User: A loop of my target, a bacterial DUF2007 domain-containing protein, presents a tryptophan beside a helical surface. How do substitutions affect a nanobody bound there?

Target: MRKGSRERWVLLYSAADAMEGNIVLNLLREAGVHAMPRPQGHIYVQWTSPVDILVPQEEMERAQQVLNEAKEAAEPKEGDNGHYGE

Starting nanobody: QVQLVESGGGLVQAGGSLRLSCAASGRIFESYYTGWFRQAPGKERDIVAAIDYSGDYIYYADSVKGRFTISRDNAKNTVYLQMNSLKPEDTAVYYCNAKRLFSGAGGGGESWGQGTQVTVSS

In silico complex, binder last:
Amino acid sequence: MRKGSRERWVLLYSAADAMEGNIVLNLLREAGVHAMPRPQGHIYVQWTSPVDILVPQEEMERAQQVLNEAKEAAEPKEGDNGHYGE
Amino acid sequence: QVQLVESGGGLVQAGGSLRLSCAASGRIFESYYTGWFRQAPGKERDIVAAIDYSGDYIYYADSVKGRFTISRDNAKNTVYLQMNSLKPEDTAVYYCNAKRLFSGAGGGGESWGQGTQVTVSS
Repeated sequence: MRKGSRERWVLLYSAADAMEGNIVLNLLREAGVHAMPRPQGHIYVQWTSPVDILVPQEEMERAQQVLNEAKEAAEPKEGDNGHYGE
Repeated sequence: QVQLVESGGGLVQAGGSLRLSCAASGRIFESYYTGWFRQAPGKERDIVAAIDYSGDYIYYADSVKGRFTISRDNAKNTVYLQMNSLKPEDTAVYYCNAKRLFSGAGGGGESWGQGTQVTVSS
């Protein structure tokens, strides 16, 4: 896939930690999007360290669609958002 | 706001078992992933295990693999940590934590419980 410099890999999402990063990587890869993690300036990645998720520039539009659909599916539904004990 | 309450800690002999519970009140586990952390005296708080809402993505620290099991009951808004083959090294205060999925780096939405003490006698 990689033909050139890292200018052809663009940032899609900065995950809060390794678990969120793995979730995002898996859902992109399940959708056929090439994705790679990049630790933020460190070779060593801790559970609590942010992880950048990169995709090829030519896949960015599709990757954003996949991510947006996942975000919508994860949003609180009516009744989930603080309506307990009304 | 998600409020978290840990329970199930106690004193147990080495080789024994305990089951910790992390009960959430208020909003949603559907948009959250939950982790167990522990802090031994004089040490930094460190990850033990984590699980997402669906249970599809599970993480264990190497030190607990094969001995601890994280699971969830979404009807009760509760995450469990089954701790088997306990060792004195497992002695710590155990905290549960919840983060909203897709909050991203630098995002808020992290909630912590107050912790439950686990003490493993040799």

Expert: The structures are models, and every effect on binding is an estimate that no experiment has checked. Numbering runs sequentially along each chain, without an antibody scheme. Substitutions are always in the nanobody, and each mutant is built on and compared with the reference, the best design so far.

User: What does F102D do? This CDR3 phenylalanine rests against target L67, A70, K71 and A74, and its backbone hydrogen-bonds to Y13 and E20.

Expert: It is predicted to be very harmful, and no reliable binding arrangement emerges. Aspartate probably fails to cover this largely nonpolar patch, and it brings a negative charge near target E20.

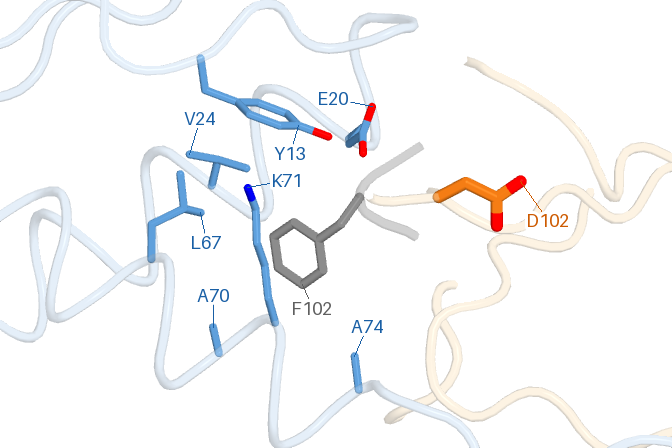
F102D on the reference pose near target Y13, E20, L67 and A70, with the old side chain gray, the new one orange and the target blue. Here and below, any dashes link polar atoms that lie close in one sampled model; some don't hold up in repeat predictions, and the text doesn't count them.

User: And R27N+D52Y? R27 grazes target N81, G82 and Y84, while D52 brushes M19 and I23.

Expert: The pair is predicted to be harmless but no help, so the reference stays. N27 has no lasting contact, Y52 leans on target I23, and binder Y57 gains a hydrogen bond to N22. These peripheral changes may be small or may cancel.

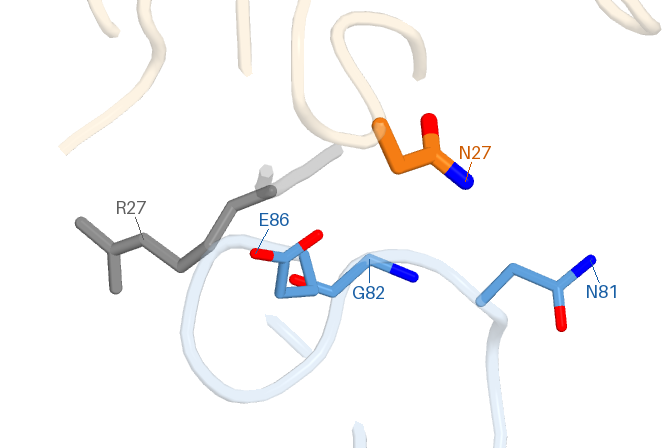
R27N near target N81, G82 and E86, with the old binder overlaid on the new pose.

User: What about Y33F+F102Y? Y33 hydrogen-bonds to target D17 and lies against D17, M19 and E20, while F102 covers the patch around A70.

Expert: This mutant is expected to be a weaker binder, with an uncertain placement. One ring loses a hydroxyl suited to bonding with D17, and the other gains one in nonpolar surroundings. Either could be responsible.

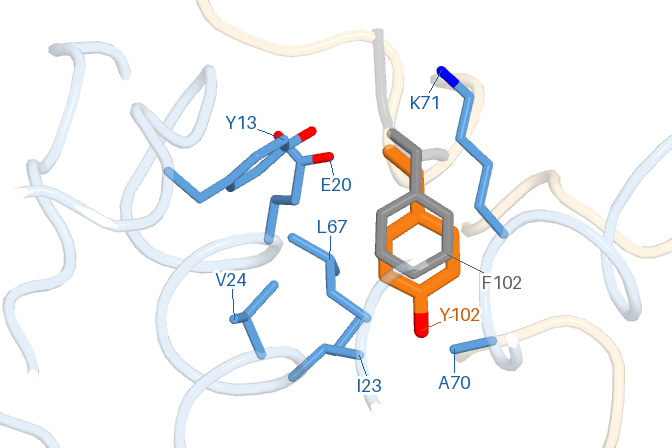
F102Y among target Y13, V24, L67 and A70.

User: How does I28Y+A50I+I51W+G104F fare? I28 has no regular partner, A50 touches target M19, I51 skims it, and the G104 backbone bonds to Y13.

Expert: Binding is predicted to be far weaker, and the models offer no trustworthy complex. All four residues grow, so crowding is plausible, especially where glycine lets CDR3 approach the target closely.

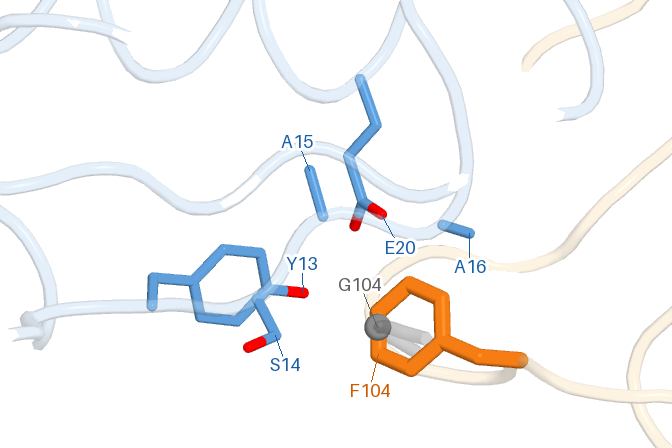
G104F on the reference pose beside target Y13, S14 and E20.

User: What happens with Y57G+L101W? Y57 lies across target I23 and N26, and L101 also meets I23.

Expert: The combination is predicted to impair binding severely, leaving no dependable pose. It removes a ring from one contact with I23 and adds bulk at another, and both could spoil the fit.

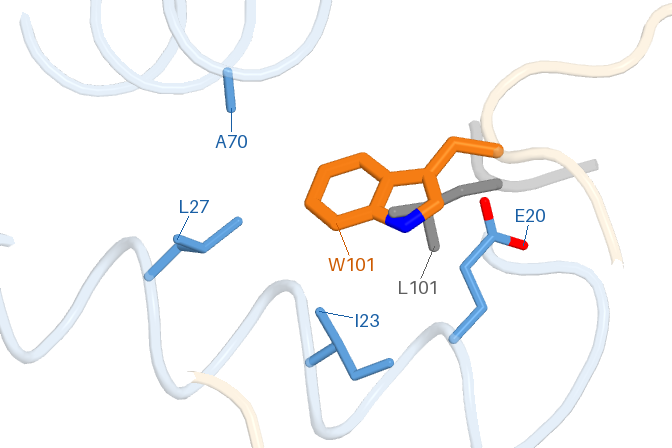
L101W near target E20, I23, L27 and A70.

User: Take G26Y+Y33Q+F102I+G104E. G26 makes no consistent contact, Y33 bonds to target D17, F102 covers the A70 patch, and G104 bonds to Y13.

Expert: A much weaker binder is expected, with no clear docking position. Two aromatic contacts are replaced and an acid arrives near target E20, but their shares cannot be separated.

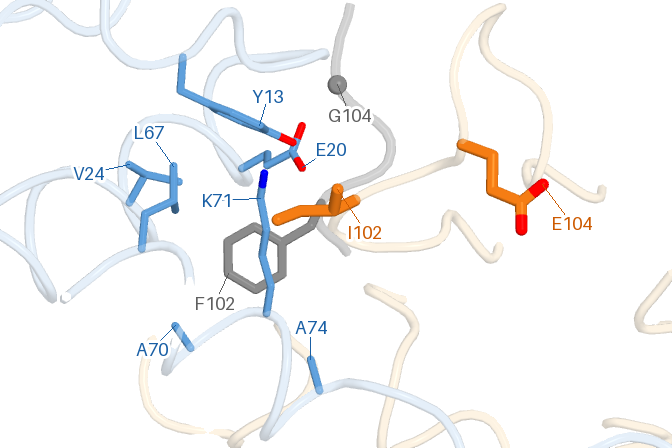
F102I and G104E on the reference pose near target Y13, E20 and A70.

User: What about F102I alone, replacing the ring against target L67, A70, K71 and A74?

Expert: By itself it is predicted to be very harmful, and the complex is unresolved. Since both isoleucine and aspartate fare badly, hydrophobicity seems insufficient here. The patch probably needs the reach and flat face of the ring.

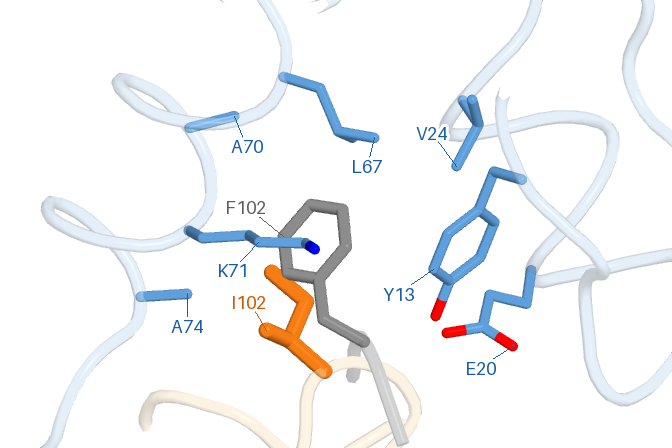
F102I on the reference pose amid target V24, L67, A70 and A74.

User: And R27T+S31M+L101K+F102I? R27 skims target N81, S31 grazes A74 and P76, L101 meets I23, and F102 sits on the A70 patch.

Expert: This mutant is predicted to bind far more weakly and lacks a credible pose. F102I could account for that alone, so it says little about the other substitutions.

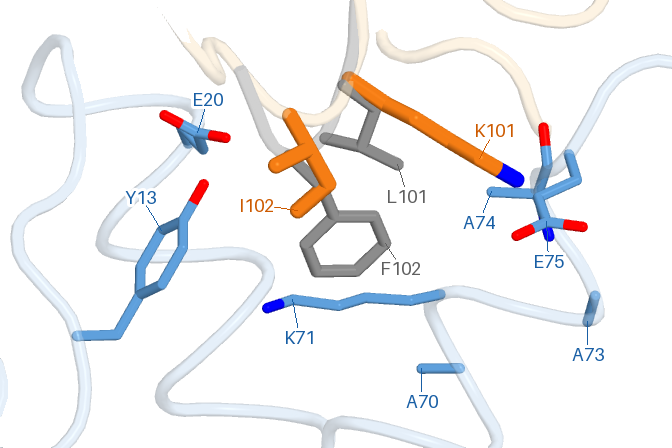
F102I and L101K on the reference pose near target E20, A70 and A74.

User: What does L101F do to the leucine's contact with target I23?

Expert: It is predicted to impair binding, and the placement becomes unreliable. Phenylalanine is still nonpolar, so shape is the likely problem: a rigid ring may not fit where leucine does.

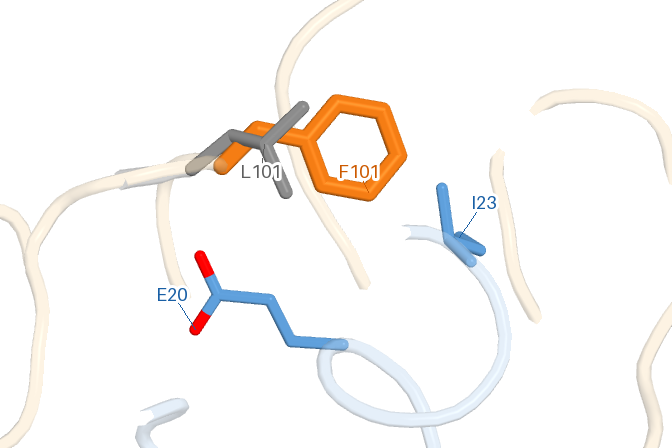
L101F beside target E20 and I23.

User: How about S31H+A50L? S31 only brushes target A74 and P76, and A50 touches M19.

Expert: The pair is predicted to be helpful and becomes the reference. H31 hydrogen-bonds to the backbone of target A74 and rests against A74, E75 and P76, while L50 reaches both M19 and W47, the loop tryptophan. Each longer side chain seems to bridge a gap, though neither is tested alone.

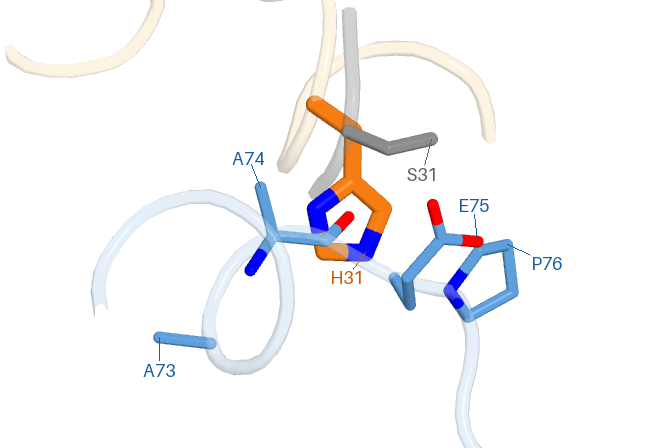
S31H beside target A73, A74, E75 and P76.

User: What comes of I51G+A105G? I51 skims target M19, while A105 touches S14 and P50 and forms a backbone hydrogen bond with S14.

Expert: Predicted binding is essentially unchanged, and neither is kept. G51 still skims M19, but G105 lets go, and binder S103 and G104 lose backbone bonds to the target. New contacts of binder Y33 with I23 and F102 with Y13 may compensate.

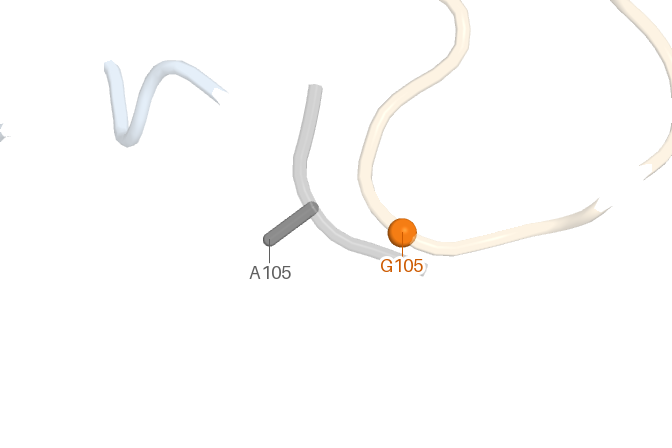
A105G, with the old binder overlaid on the new pose.

User: And Y59W? In the reference, Y59 lies against target W47 and hydrogen-bonds to it.

Expert: The mutant is expected to be a weaker binder. The pose shifts, W59 finds no stable partner, and binder Y57 leaves target N26, although binder R27 gains a salt bridge to D80. The larger ring probably cannot settle beside W47.

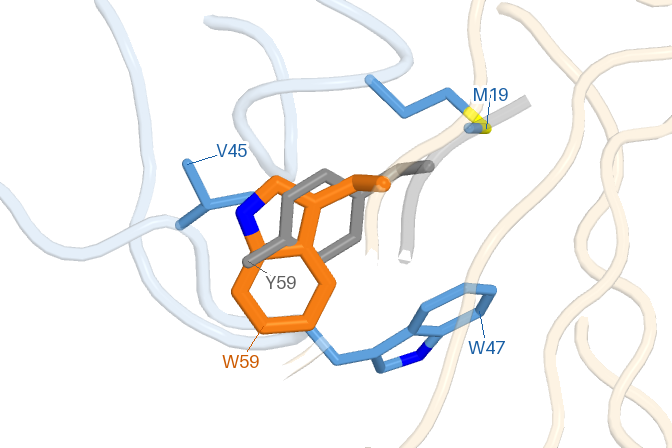
Y59W near target M19, V45 and W47.

User: What about L50H+K99D+S103E+A105S? L50 contacts target M19 and W47, K99 forms a salt bridge with D17, and the backbones of S103 and A105 bond to E20 and S14, respectively.

Expert: Together they are predicted to be very harmful, with no convincing complex. Repulsion is a reasonable guess, since two new acids face target D17 and E20, but the other substitutions may contribute.

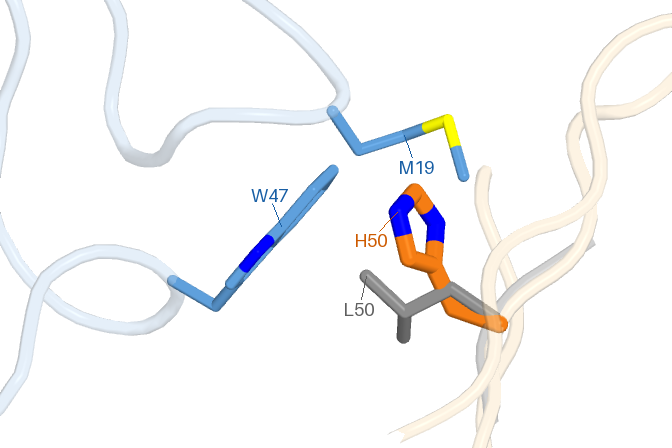
L50H on the reference pose beside target M19 and W47.

User: What does T34M do? This CDR1 threonine has no persistent contact with the target.

Expert: It is predicted to improve binding, so it joins the reference. M34 has no persistent contact either, leaving the gain unexplained by the interface. This position usually points into the nanobody core, where methionine might support CDR1 better.

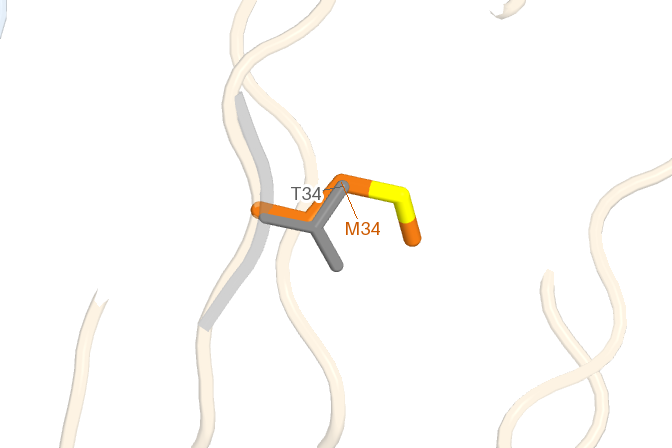
T34M in the nanobody, with no target residue close enough to draw.

User: Consider D52Y+Y59N+R100I+G104S. D52 grazes target M19 and I23, Y59 touches W47, R100 touches P76, and the G104 backbone bonds to Y13 and E20.

Expert: Much weaker binding is predicted, and no pose can be trusted. D52Y was tolerated in an earlier pair, so suspicion falls more on the others. Every mutant so far that replaces G104 fares badly, though always with accompanying substitutions.

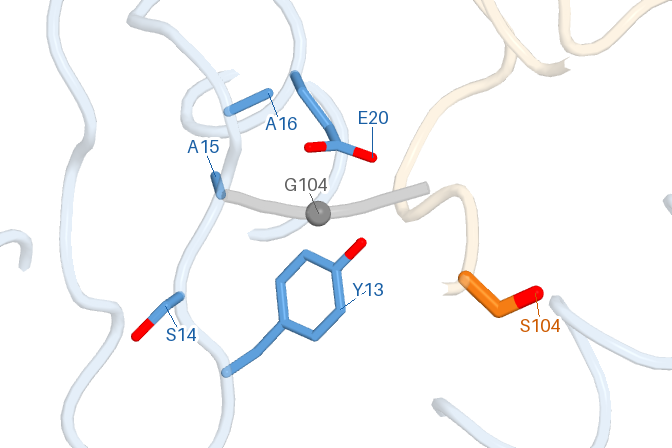
G104S on the reference pose near target Y13, S14 and E20.

User: How does F29S+L50A+Y57F+G106S fare? F29 and G106 have no regular partners, and L50 contacts target M19 and W47. Y57 spans M19, N22, I23 and N26, hydrogen-bonding to N26.

Expert: This mutant is predicted to bind more tightly and becomes the reference. F57 covers the same residues without the hydrogen bond, A50 only skims its partners, and both serines stay clear.

Elsewhere, binder H31 gains contact with target A73, L101 with E20, and F102 with Y13. F102 loses its contact with L27 and its backbone bond to Y13, and S103 loses its bond to E20. No single cause stands out, but leucine at 50 and the hydroxyl at 57 appear dispensable.

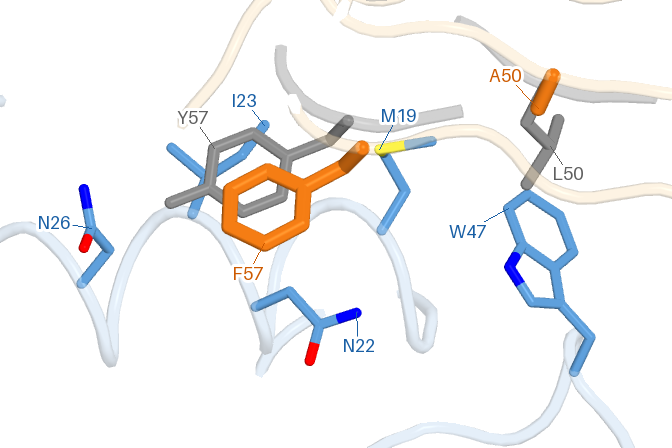
Y57F and L50A near target M19, N22, I23, N26 and W47.

User: And H31D+Y33F+D52T+F57Y? H31 touches target A73 and A74 and bonds to the A73 backbone, Y33 bonds to D17, D52 meets I23, and F57 spans M19, N22, I23 and N26.

Expert: The set is predicted to impair binding greatly, and its placement is unresolved. Tyrosine served at 57 before, so losing the hydrogen bonds of H31 and Y33 is a likelier explanation, though unproven.

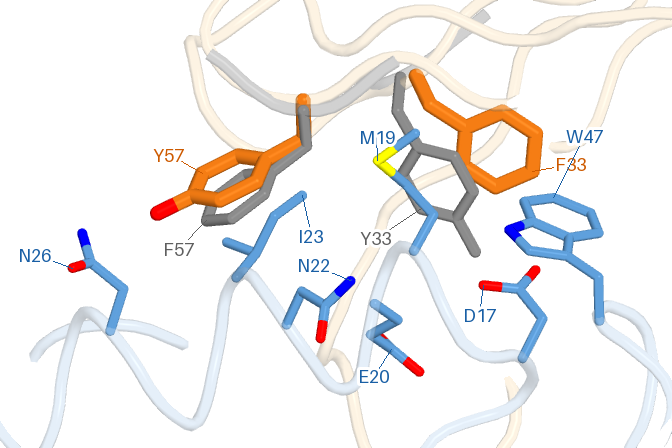
F57Y and Y33F on the reference pose near target D17, M19, I23 and N26.

User: What about R27D+Y59V? R27 touches and hydrogen-bonds to target N81, and Y59 rests on W47.

Expert: It is predicted to be harmless, without a gain, and is not kept. D27 only grazes target P76, while V59 contacts M19 and W47. A compact nonpolar residue apparently fits at 59 where tryptophan does not.

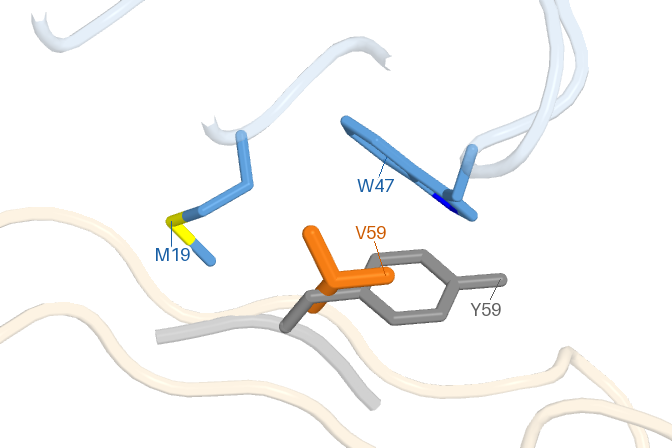
Y59V beside target M19 and W47.

User: Which design is best overall, and what does this target want?

Expert: The best carries F29S+S31H+T34M+Y57F+G106S, with position 50 back at alanine. It is expected to be a far stronger binder than the start, although its modeled interface is only moderately certain.

Final nanobody: QVQLVESGGGLVQAGGSLRLSCAASGRISEHYYMGWFRQAPGKERDIVAAIDYSGDFIYYADSVKGRFTISRDNAKNTVYLQMNSLKPEDTAVYYCNAKRLFSGASGGGESWGQGTQVTVSS

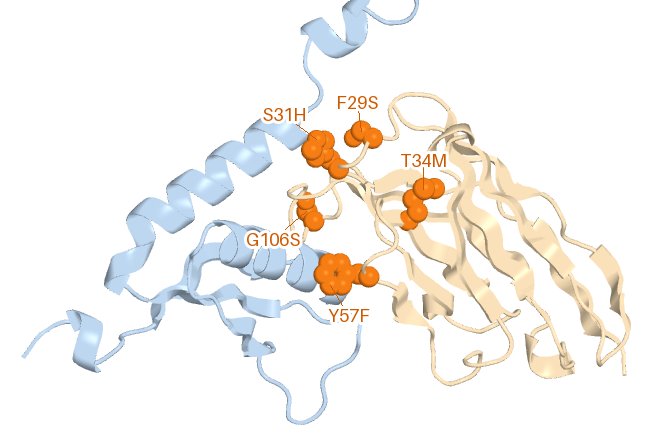
The final complex, with the target pale blue, the nanobody pale orange and the side chains that differ from the start as orange spheres.

The predictions most clearly favor phenylalanine at binder position 102, against target Y13, V24, L67, A70, K71 and A74, and leucine at 101 beside target I23. Methionine is favored at 34, probably for structural support.

With less direct evidence, they favor an aromatic ring at 57 over the target helix bearing M19 and I23, tyrosine at 33 to bond with target D17, and histidine at 31 to reach the backbone around A73 and A74. Target W47 suits nonpolar neighbors, namely the framework's I47 and tyrosine or valine at 59. Binder position 27 appears flexible.

They argue against replacing F102 and against larger rings at 59 or 101. More tentatively, since these substitutions come only in groups, they disfavor replacing G104 or adding acids opposite target D17 and E20.